The target is an anti-anti-sigma factor from Nocardioidaceae.

Target sequence: MRTPAHVLLHDEAVVTLTEADVAEGTAELRWQLRDLVLSGVRRIVVDVAAIDRLPSTTLAALLSAHRACRARGGGVRIRNPNRATLDLLRHTGLHRVFAVEPAPAATDR
Starting binder, the first current lead: MKKKIKILRHLKRKAKRILPKILPLLDSDEESKDSKKKFRKYVLQFLVILEEYYRIRREREREREKERERERDRDY

Here is the predicted structure of the unmutated complex.
């Protein structure tokens, strides 16, 4: 029995971004996201803990993936944004599109 | 610095006007090729604005840091 574990309880994938990924542009990210959606993933968590500034081209890739995931009842979530990224999402309204994890660090003073 | 604040406010307002055009297209799926084309168009417009916003905000933060350093070095 070699059913991939992600068939029954796996409809979520985590993509961890690095500064190198961002510096090279978004082509690799778009391929990864497309592959995930085509494989049946409905929820994608994009971990941006290593990212100082999230480029707008990266946001475009995430919006496209979000649309694809929404067609299957899911979406894209952003994990570990720094303050600058969180402020950008809030000031542009994108916080209404992408759920954020974890909540901003107001609990850790 | 005040000119940049006005520009940032203007860019935020533009982004907030475009986002409502994008939001319904996220769920527009039984749609024509026209819907996909509109989605890419509005996302591109939105990102051009965000890119300019981010660039100006970074430049403004850099100027504020230099101002603080000069003020602290002069007040002793």
């Amino acid at each position: 029995m070699r059913t991939p574990a992600h068939v029954l309880l796996h409809d979520e994938a985590v993509v961890t971004l690095t500064e190198a990924d961002v510096a090279e542009g978004t082509a690799e990210l778009r391929w990864q996201l497309r592959d995930l959606v085509l494989s049946g993933v409905r929820r994608i968590v994009v971990d941006v803990a290593a990212i100082d500034r999230l480029p707008s081209t990266t946001l475009a890739a995430l919006l496209s993936a979000h649309r694809a995931c929404r067609a299957r009842g899911g979406g894209v979530r952003i994990r570990n944004p720094n303050r600058a990224t969180l402020d950008l999402l809030r000031h542009t309204g994108l916080h209404r599109v992408f759920a954020v994890e974890p909540a901003p660090a107001a609990t850790d003073r | 610095m005040k000119k940049k604040i006005k520009i940032l406010r203007h860019l935020k307002r533009k982004a907030k006007r475009i986002l409502p055009k994008i939001l319904p297209l996220l769920d527009s799926d039984e749609e024509s090729k026209d819907s996909k084309k509109k989605f890419r168009k509005y996302v591109l417009q939105f990102l051009v604005i965000l890119e300019e916003y981010y660039r100006i905000r970074r430049e403004r933060e850099r100027e504020r840091e230099k101002e603080r350093e000069r003020e602290r070095d002069r007040d002793y």

The structures and the binding outcomes here are all computed predictions, with no experiment behind them.

Problem: The mutant D27R/F46V changes the binder in two places. In helix 1 an acid becomes a base, and in helix 2 an aromatic ring becomes a small aliphatic side chain. How does the pair fare against the current lead?

Solution: Predicted binding is far weaker, so the current lead stays. In it, Asp27 forms a salt bridge with the target's Arg70, and Phe46 packs against the target's Thr92 and Leu94. The model finds no reliable placement for the mutant, so its new contacts can't be read. Arginine would probably repel Arg70, and valine fills less space than phenylalanine, but the pair doesn't show which mutation costs more.

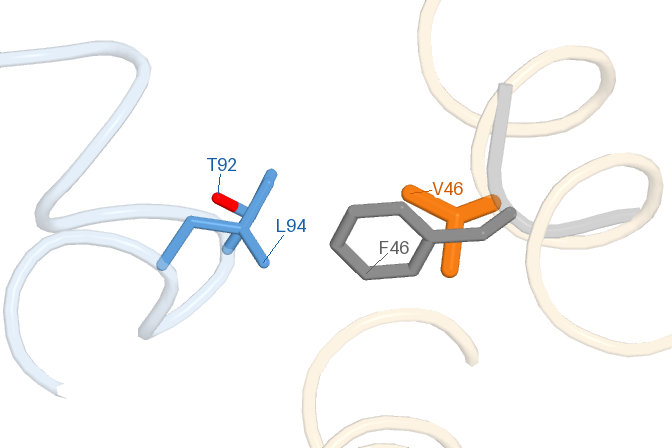
F46V on the binder, with the old side chain in gray, the new one in orange and the target's Thr92 and Leu94 in blue. In every panel, a dashed line is a polar contact in that particular model; the text counts only contacts that most of the models share.

Problem: K36T, in helix 2 of the binder, swaps a long, charged side chain for a short one with a hydroxyl. What does that do?

Solution: The mutant ranks higher and becomes the current lead, carrying Thr36 forward. Lys36 only grazes the target's Arg67, while Thr36 hydrogen-bonds to it. A likely reason is that the mutation removes a positive charge near another one and offers a polar partner instead. The binder's Ala15 also gains packing against Thr92.

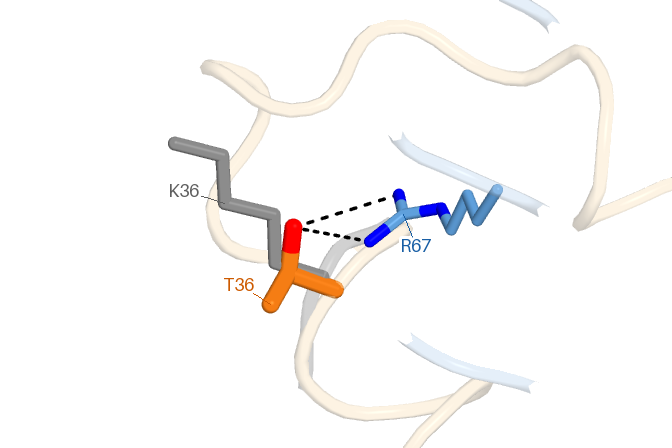
K36T beside the target's Arg67.

Problem: L25M, in helix 1, replaces one greasy side chain with another that is longer and more flexible. Does the interface notice?

Solution: It does: predicted affinity is far lower, and the mutation is dropped. Leu25 holds the target's Arg67 through a backbone hydrogen bond, which doesn't depend directly on the side chain. The mutant has no dependable modelled pose, and the listed contacts don't explain why so mild a swap costs so much.

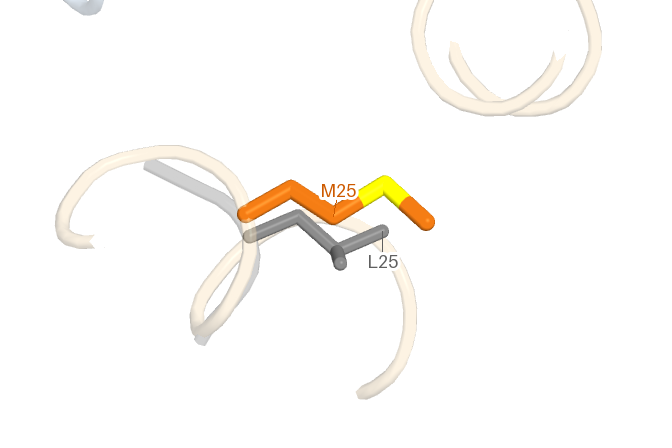
L25M on the binder, with no target residue close enough to be drawn.

Problem: L47K, in helix 2, puts a charged side chain where a greasy one was. Is that a gain or a loss?

Solution: The modelled interaction gets stronger, and Lys47 joins the current lead. Leu47 packs on the target's Ser56, Thr57 and Ala60; Lys47 keeps the first two and gives up Ala60. Lysine may simply suit the polar Ser56 and Thr57 better than leucine does. Elsewhere, the binder's Glu30 gains a salt bridge with Arg72, while Ala15 loses its packing on Thr92.

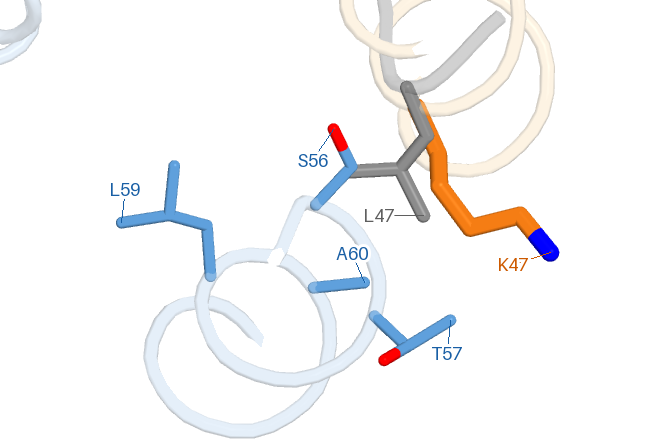
L47K near the target's Ser56, Thr57, Leu59 and Ala60.

Problem: The mutant L19A/Y54R trims a side chain in helix 1 and trades an aromatic ring for a positive charge in helix 2. Where does it rank?

Solution: It ranks lower, and neither mutation is kept. Ala19 still packs on the target's Gly93, as Leu19 does. Tyr54 packs on Arg53 and Leu88; Arg54 keeps only Arg53, whose like charge now sits close, but its side chain gains a hydrogen bond to the backbone of the target's Leu54. The smaller Ala19 and the crowded charges could each be to blame, and this pair can't separate them.

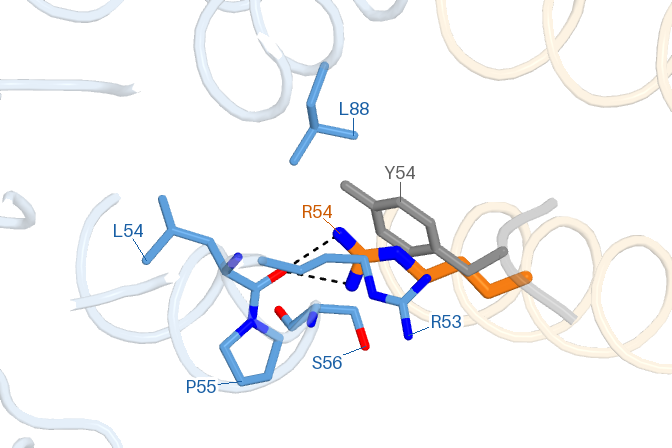
Y54R near the target's Arg53, Leu54, Pro55, Ser56 and Leu88.

Problem: S28Y/T36Y places two large aromatic rings on the binder, one in the loop between the helices and one in helix 2. Can the interface take them?

Solution: The pair is computed to be strongly unfavorable, and the current lead stands. Ser28 and Thr36 both hydrogen-bond to the target's Arg67. In the mutant, Tyr28 reaches Arg67 only through its backbone and Tyr36 packs on it. Ser35 gains a hydrogen bond to Arg67, but Asp29 loses its own, and Glu30 loses Ala68 and its salt bridge with Arg72. The rings are probably too bulky here, though their separate shares are unknown.

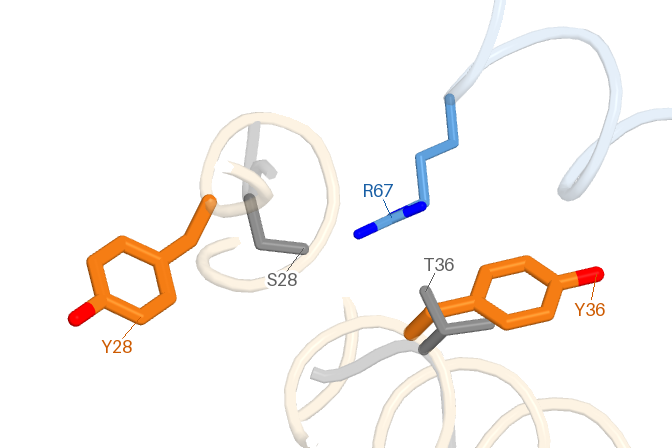
S28Y and T36Y around the target's Arg67.

Problem: S28T makes a much smaller change at that loop position, adding one methyl group and keeping the hydroxyl. What follows?

Solution: Predicted binding is essentially unchanged, and the current lead keeps Ser28. Thr28 makes the same hydrogen bond to the target's Arg67, probably because the hydroxyl is retained. Glu30 loses its salt bridge with Arg72, yet the ranking hardly moves.

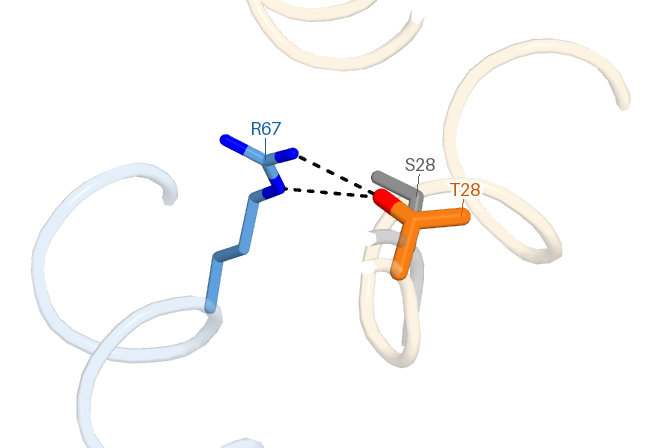
S28T beside the target's Arg67.

Problem: F46A, in helix 2, cuts a full aromatic ring down to a methyl group. How much does the ring matter?

Solution: A great deal: the modelled interaction gets far weaker, and Phe46 stays. Its packing on the target's Thr92 and Leu94 disappears, and Ala46 has no lasting contact, most likely because it is too small. Leu50 picks up Leu88 and Thr92, and Glu30 packs on Arg67, but these gains don't make up for the loss. Glu30 also loses Arg72, and Tyr54 loses Arg53.

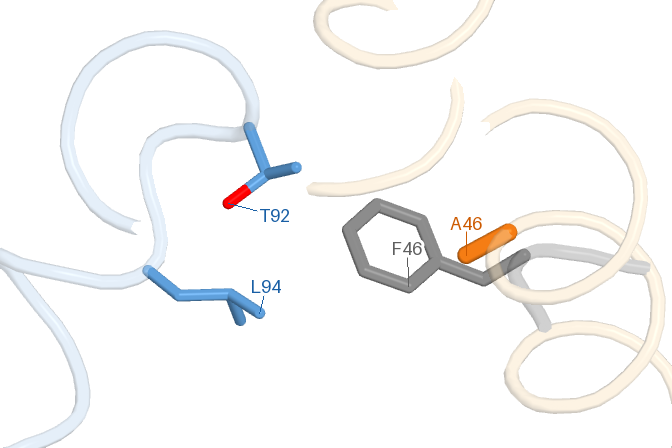
F46A near the target's Thr92 and Leu94.

Problem: L26R, in helix 1, turns a greasy side chain into a long, positively charged one. Does it find a place?

Solution: Predicted affinity drops sharply, and the mutation is rejected. Leu26 packs on the target's His66, Arg67 and Val97. Arg26 leaves all three and only brushes Arg70, and the backbone hydrogen bonds from Leu25 and Asp29 to Arg67 vanish along with the one from Ser28. New packing by Ala15, Leu19 and Leu23 doesn't compensate. A positive charge is probably unwelcome beside Arg67 and Arg70.

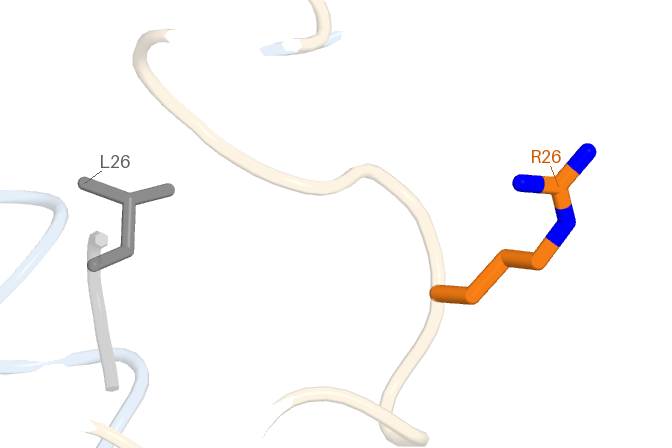
L26R, with the old binder laid onto the new pose and no target residue close enough to be drawn.

Problem: S28W returns to the loop with the largest side chain of all. What happens?

Solution: The mutant ranks far lower, so Ser28 remains. Trp28 loses the hydrogen bond to the target's Arg67 and scarcely meets it. Asp29 loses its backbone hydrogen bond to Arg67, and Glu30 its salt bridge with Arg72. Ser35 bonds to Arg67 and Leu50 packs on Thr92, without rescuing the design. Tryptophan is likely too big for this spot, and it lacks serine's hydroxyl.

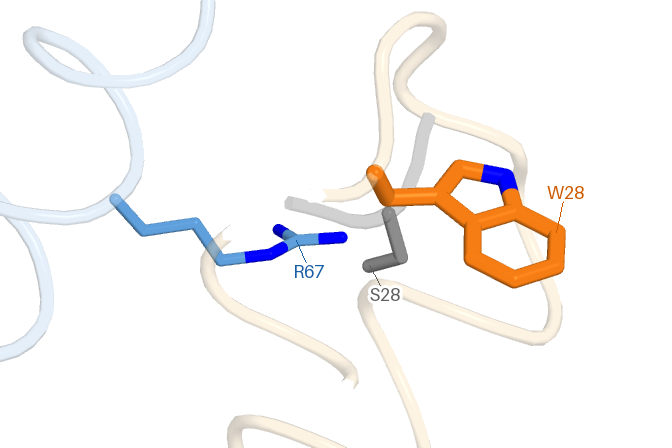
S28W beside the target's Arg67.

Problem: L19I/Y54R brings back arginine at position 54, now with a branched, greasy isoleucine at position 19 in helix 1. Does the new partner matter?

Solution: Predicted binding is stronger, and both mutations enter the current lead. Ile19 packs on the target's Gly93, as Leu19 does, and also on Leu94. Arg54 packs on Arg53 and hydrogen-bonds to Ser56 and to the backbone of Leu54. Leu23, Glu30 and Leu50 gain packing on Arg96, Ala71 and Leu88. Since L19A/Y54R shares Arg54, the difference between the two mutants comes from position 19, where isoleucine's extra bulk over alanine probably helps. How much Arg54 adds by itself stays open.

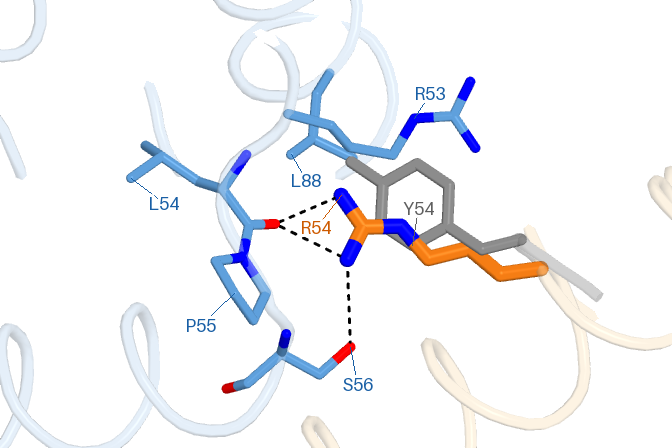
Y54R near the target's Arg53, Leu54, Pro55, Ser56 and Leu88.

Problem: V43I/E51Q makes two gentle changes in helix 2: one more methylene group at 43, and a neutral amide for an acid at 51. Do they register?

Solution: They do, as predicted affinity is lower and the current lead holds. Yet the contacts look the same: residue 43 still packs on the target's Ala60 and Leu63, and residue 51 on Ser56. Nothing in them explains the drop, or says which mutation causes it.

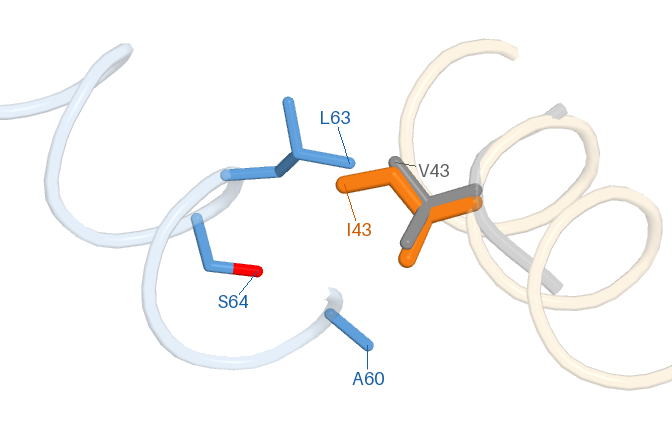
V43I near the target's Ala60, Leu63 and Ser64.

Problem: K16A/F46Y removes a long, charged side chain from helix 1 and adds a hydroxyl to the ring in helix 2. Is the trade worthwhile?

Solution: It is computed to be highly unfavorable, and nothing is carried forward. Lys16 packs on the target's His91 and Thr92, and Phe46 on Thr92 and Leu94; in the mutant neither position keeps a stable contact. The whole binder shifts, and Leu23, Ser28 and Asp29 lose their contacts too. Alanine's short reach and tyrosine's added polarity may both contribute, but the pair hides their shares.

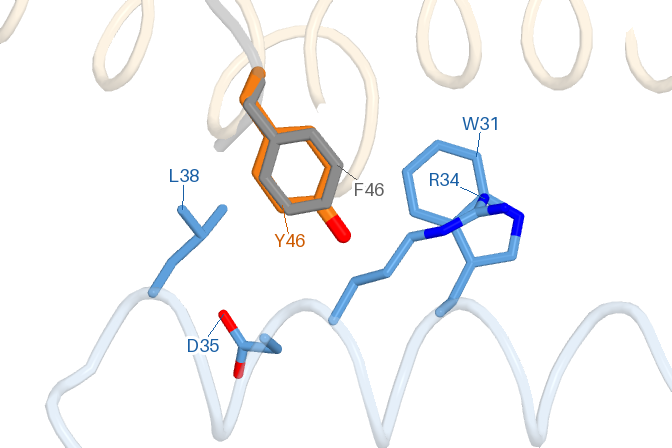
F46Y, with the old binder laid onto the new pose and the target's Trp31, Arg34, Asp35 and Leu38 drawn.

Problem: E31R reverses a charge in the binder's loop. Does the target respond?

Solution: Hardly: the mutant ranks level with the current lead, which keeps Glu31. Neither side chain has a lasting contact with the target, which probably explains the indifference.

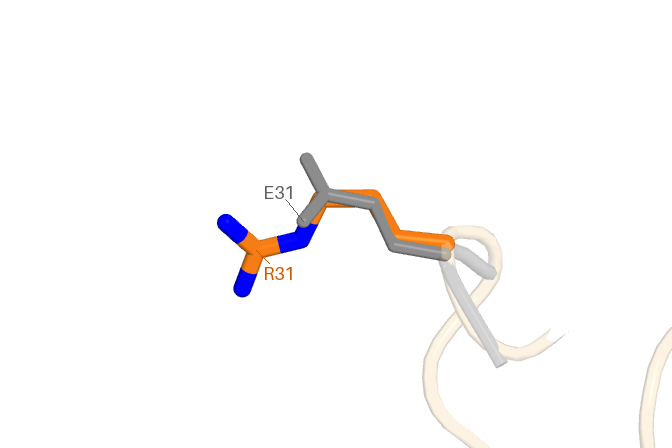
E31R on the binder, with no target residue close enough to be drawn.

Problem: E30D, next door in the loop, keeps the negative charge but shortens the side chain. Is the charge enough?

Solution: Apparently not, since the modelled interaction gets weaker and Glu30 stays. Glu30 packs on the target's Ala68 and Ala71 and forms a salt bridge with Arg72. Asp30 makes no steady contact, perhaps because it is too short. Ser28 and Asp29 also lose their hydrogen bonds to Arg67, so the cost may not be Glu30's alone.

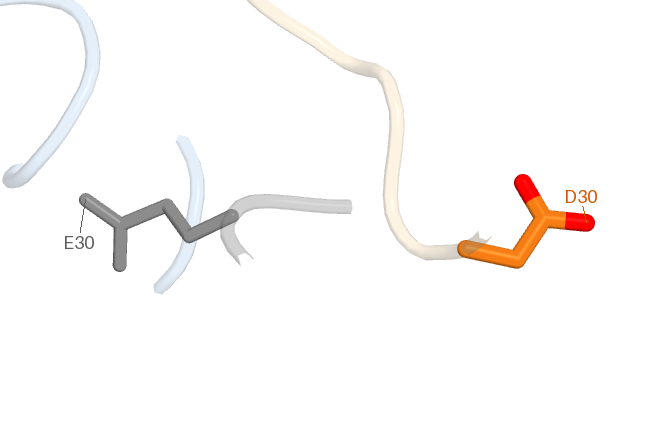
E30D, with the old binder laid onto the new pose and no target residue close enough to be drawn.

Problem: L23I, in helix 1, only moves a branch in a greasy side chain. Which way does the ranking go?

Solution: Neither way: predicted binding is about equal, and Leu23 is retained. Leu23 packs on the target's Arg96; Ile23 does too and adds Val97. Similar size and greasiness probably make the two interchangeable. The binder's Arg58 also comes close to the like-charged Arg53.

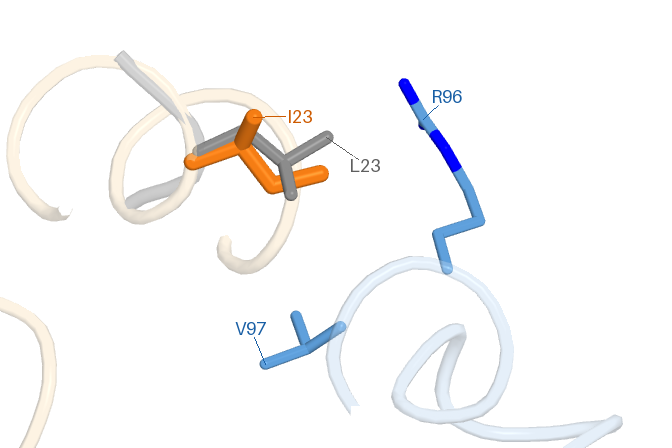
L23I near the target's Arg96 and Val97.

Problem: K12R, also in helix 1, exchanges one positive side chain for another. Does the choice count?

Solution: Predicted affinity barely moves, and Lys12 stays. Lys12 just touches the target's His91, while Arg12 packs on it more fully. That gain may be too small to matter, and Arg58 again nears the like-charged Arg53.

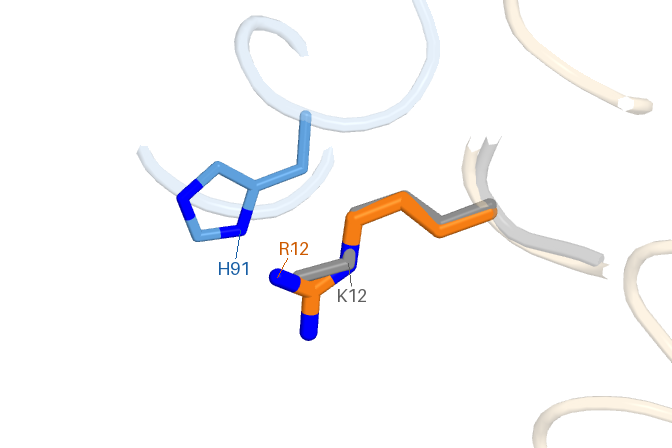
K12R beside the target's His91.

Problem: L50Y/E51G alters two neighbors in helix 2, giving one a larger aromatic side chain and stripping the other of its side chain. Does the helix still fit?

Solution: Predicted binding is far weaker, and the current lead is unchanged. Leu50 packs on the target's Ser56 and Leu88, and Glu51 on Ser56. The mutant gets no trustworthy pose. Tyrosine may be too large, and glycine can loosen a helix as well as lose contact; the two effects can't be told apart.

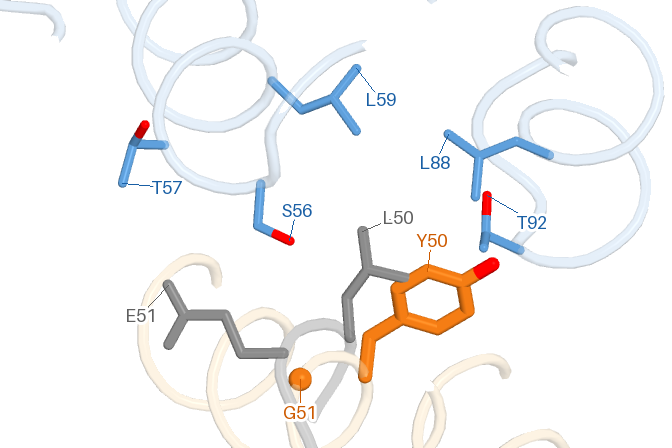
L50Y and E51G laid onto the earlier design's pose, near the target's Ser56, Thr57, Leu59, Leu88 and Thr92.

Problem: L23Q/F39N replaces a greasy side chain in each helix with a polar amide. Can polar groups do the same work?

Solution: Not as a pair: the mutant ranks far lower and is discarded. Leu23 packs on the target's Arg96, and Phe39 on Leu63, Ser64 and Arg67. No convincing pose is found for the mutant. Losing greasy surface is the likely cause, but how the cost divides is unknown.

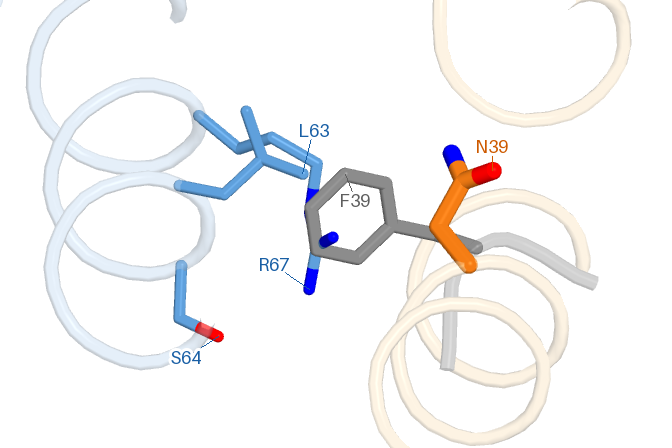
F39N near the target's Leu63, Ser64 and Arg67.

The last current lead is the best design overall. It carries L19I/K36T/L47K/Y54R and is predicted to bind far more strongly than the start.

Best design: MKKKIKILRHLKRKAKRIIPKILPLLDSDEESKDSTKKFRKYVLQFKVILEEYRRIRREREREREKERERERDRDY

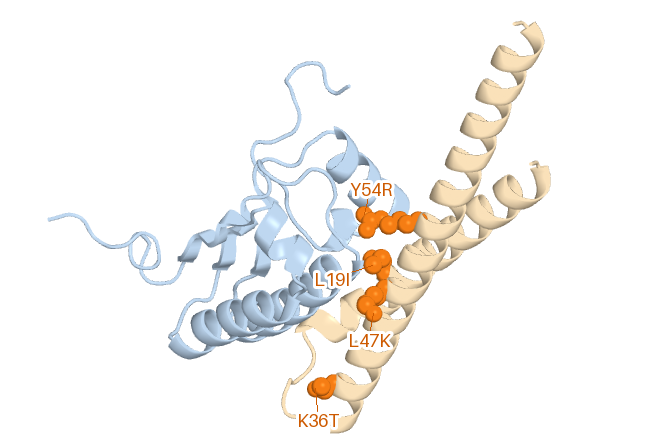
The whole final complex, with the target in pale blue, the binder in pale orange and the side chains that differ from the start as orange spheres.

What does this target want from a binder? The predictions favor a greasy core with polar contacts around it. Position 46 needs phenylalanine's full ring against Thr92 and Leu94: alanine alone is very costly, and valine and tyrosine fail in pairs. Position 26 should stay greasy beside His66, Arg67 and Val97, and not carry a positive charge. Phe39, Val43 and Leu50 also pack in this core, but they are tested only in pairs, so keeping them is the cautious choice. At 19, isoleucine beats alanine when Arg54 is present.

Arg67 is the hub of the polar contacts. Threonine at 36 serves it better than lysine, and position 28 wants a small hydroxyl side chain, serine or threonine, not tryptophan. Glutamate suits 30 better than the shorter aspartate. Asp27 pairs with Arg70, though its reversal is tested only alongside F46V. Toward Ser56, lysine at 47 is favored, and arginine at 54 works together with Ile19.

Some positions are forgiving: 12 accepts either positive side chain, 23 accepts leucine or isoleucine, and 31 tolerates a reversed charge. Leu25 is best left alone, even though its contacts don't explain why. The main things to avoid are shrinking the ring at 46, adding positive charge at 26 and crowding the loop at 28 with a large ring.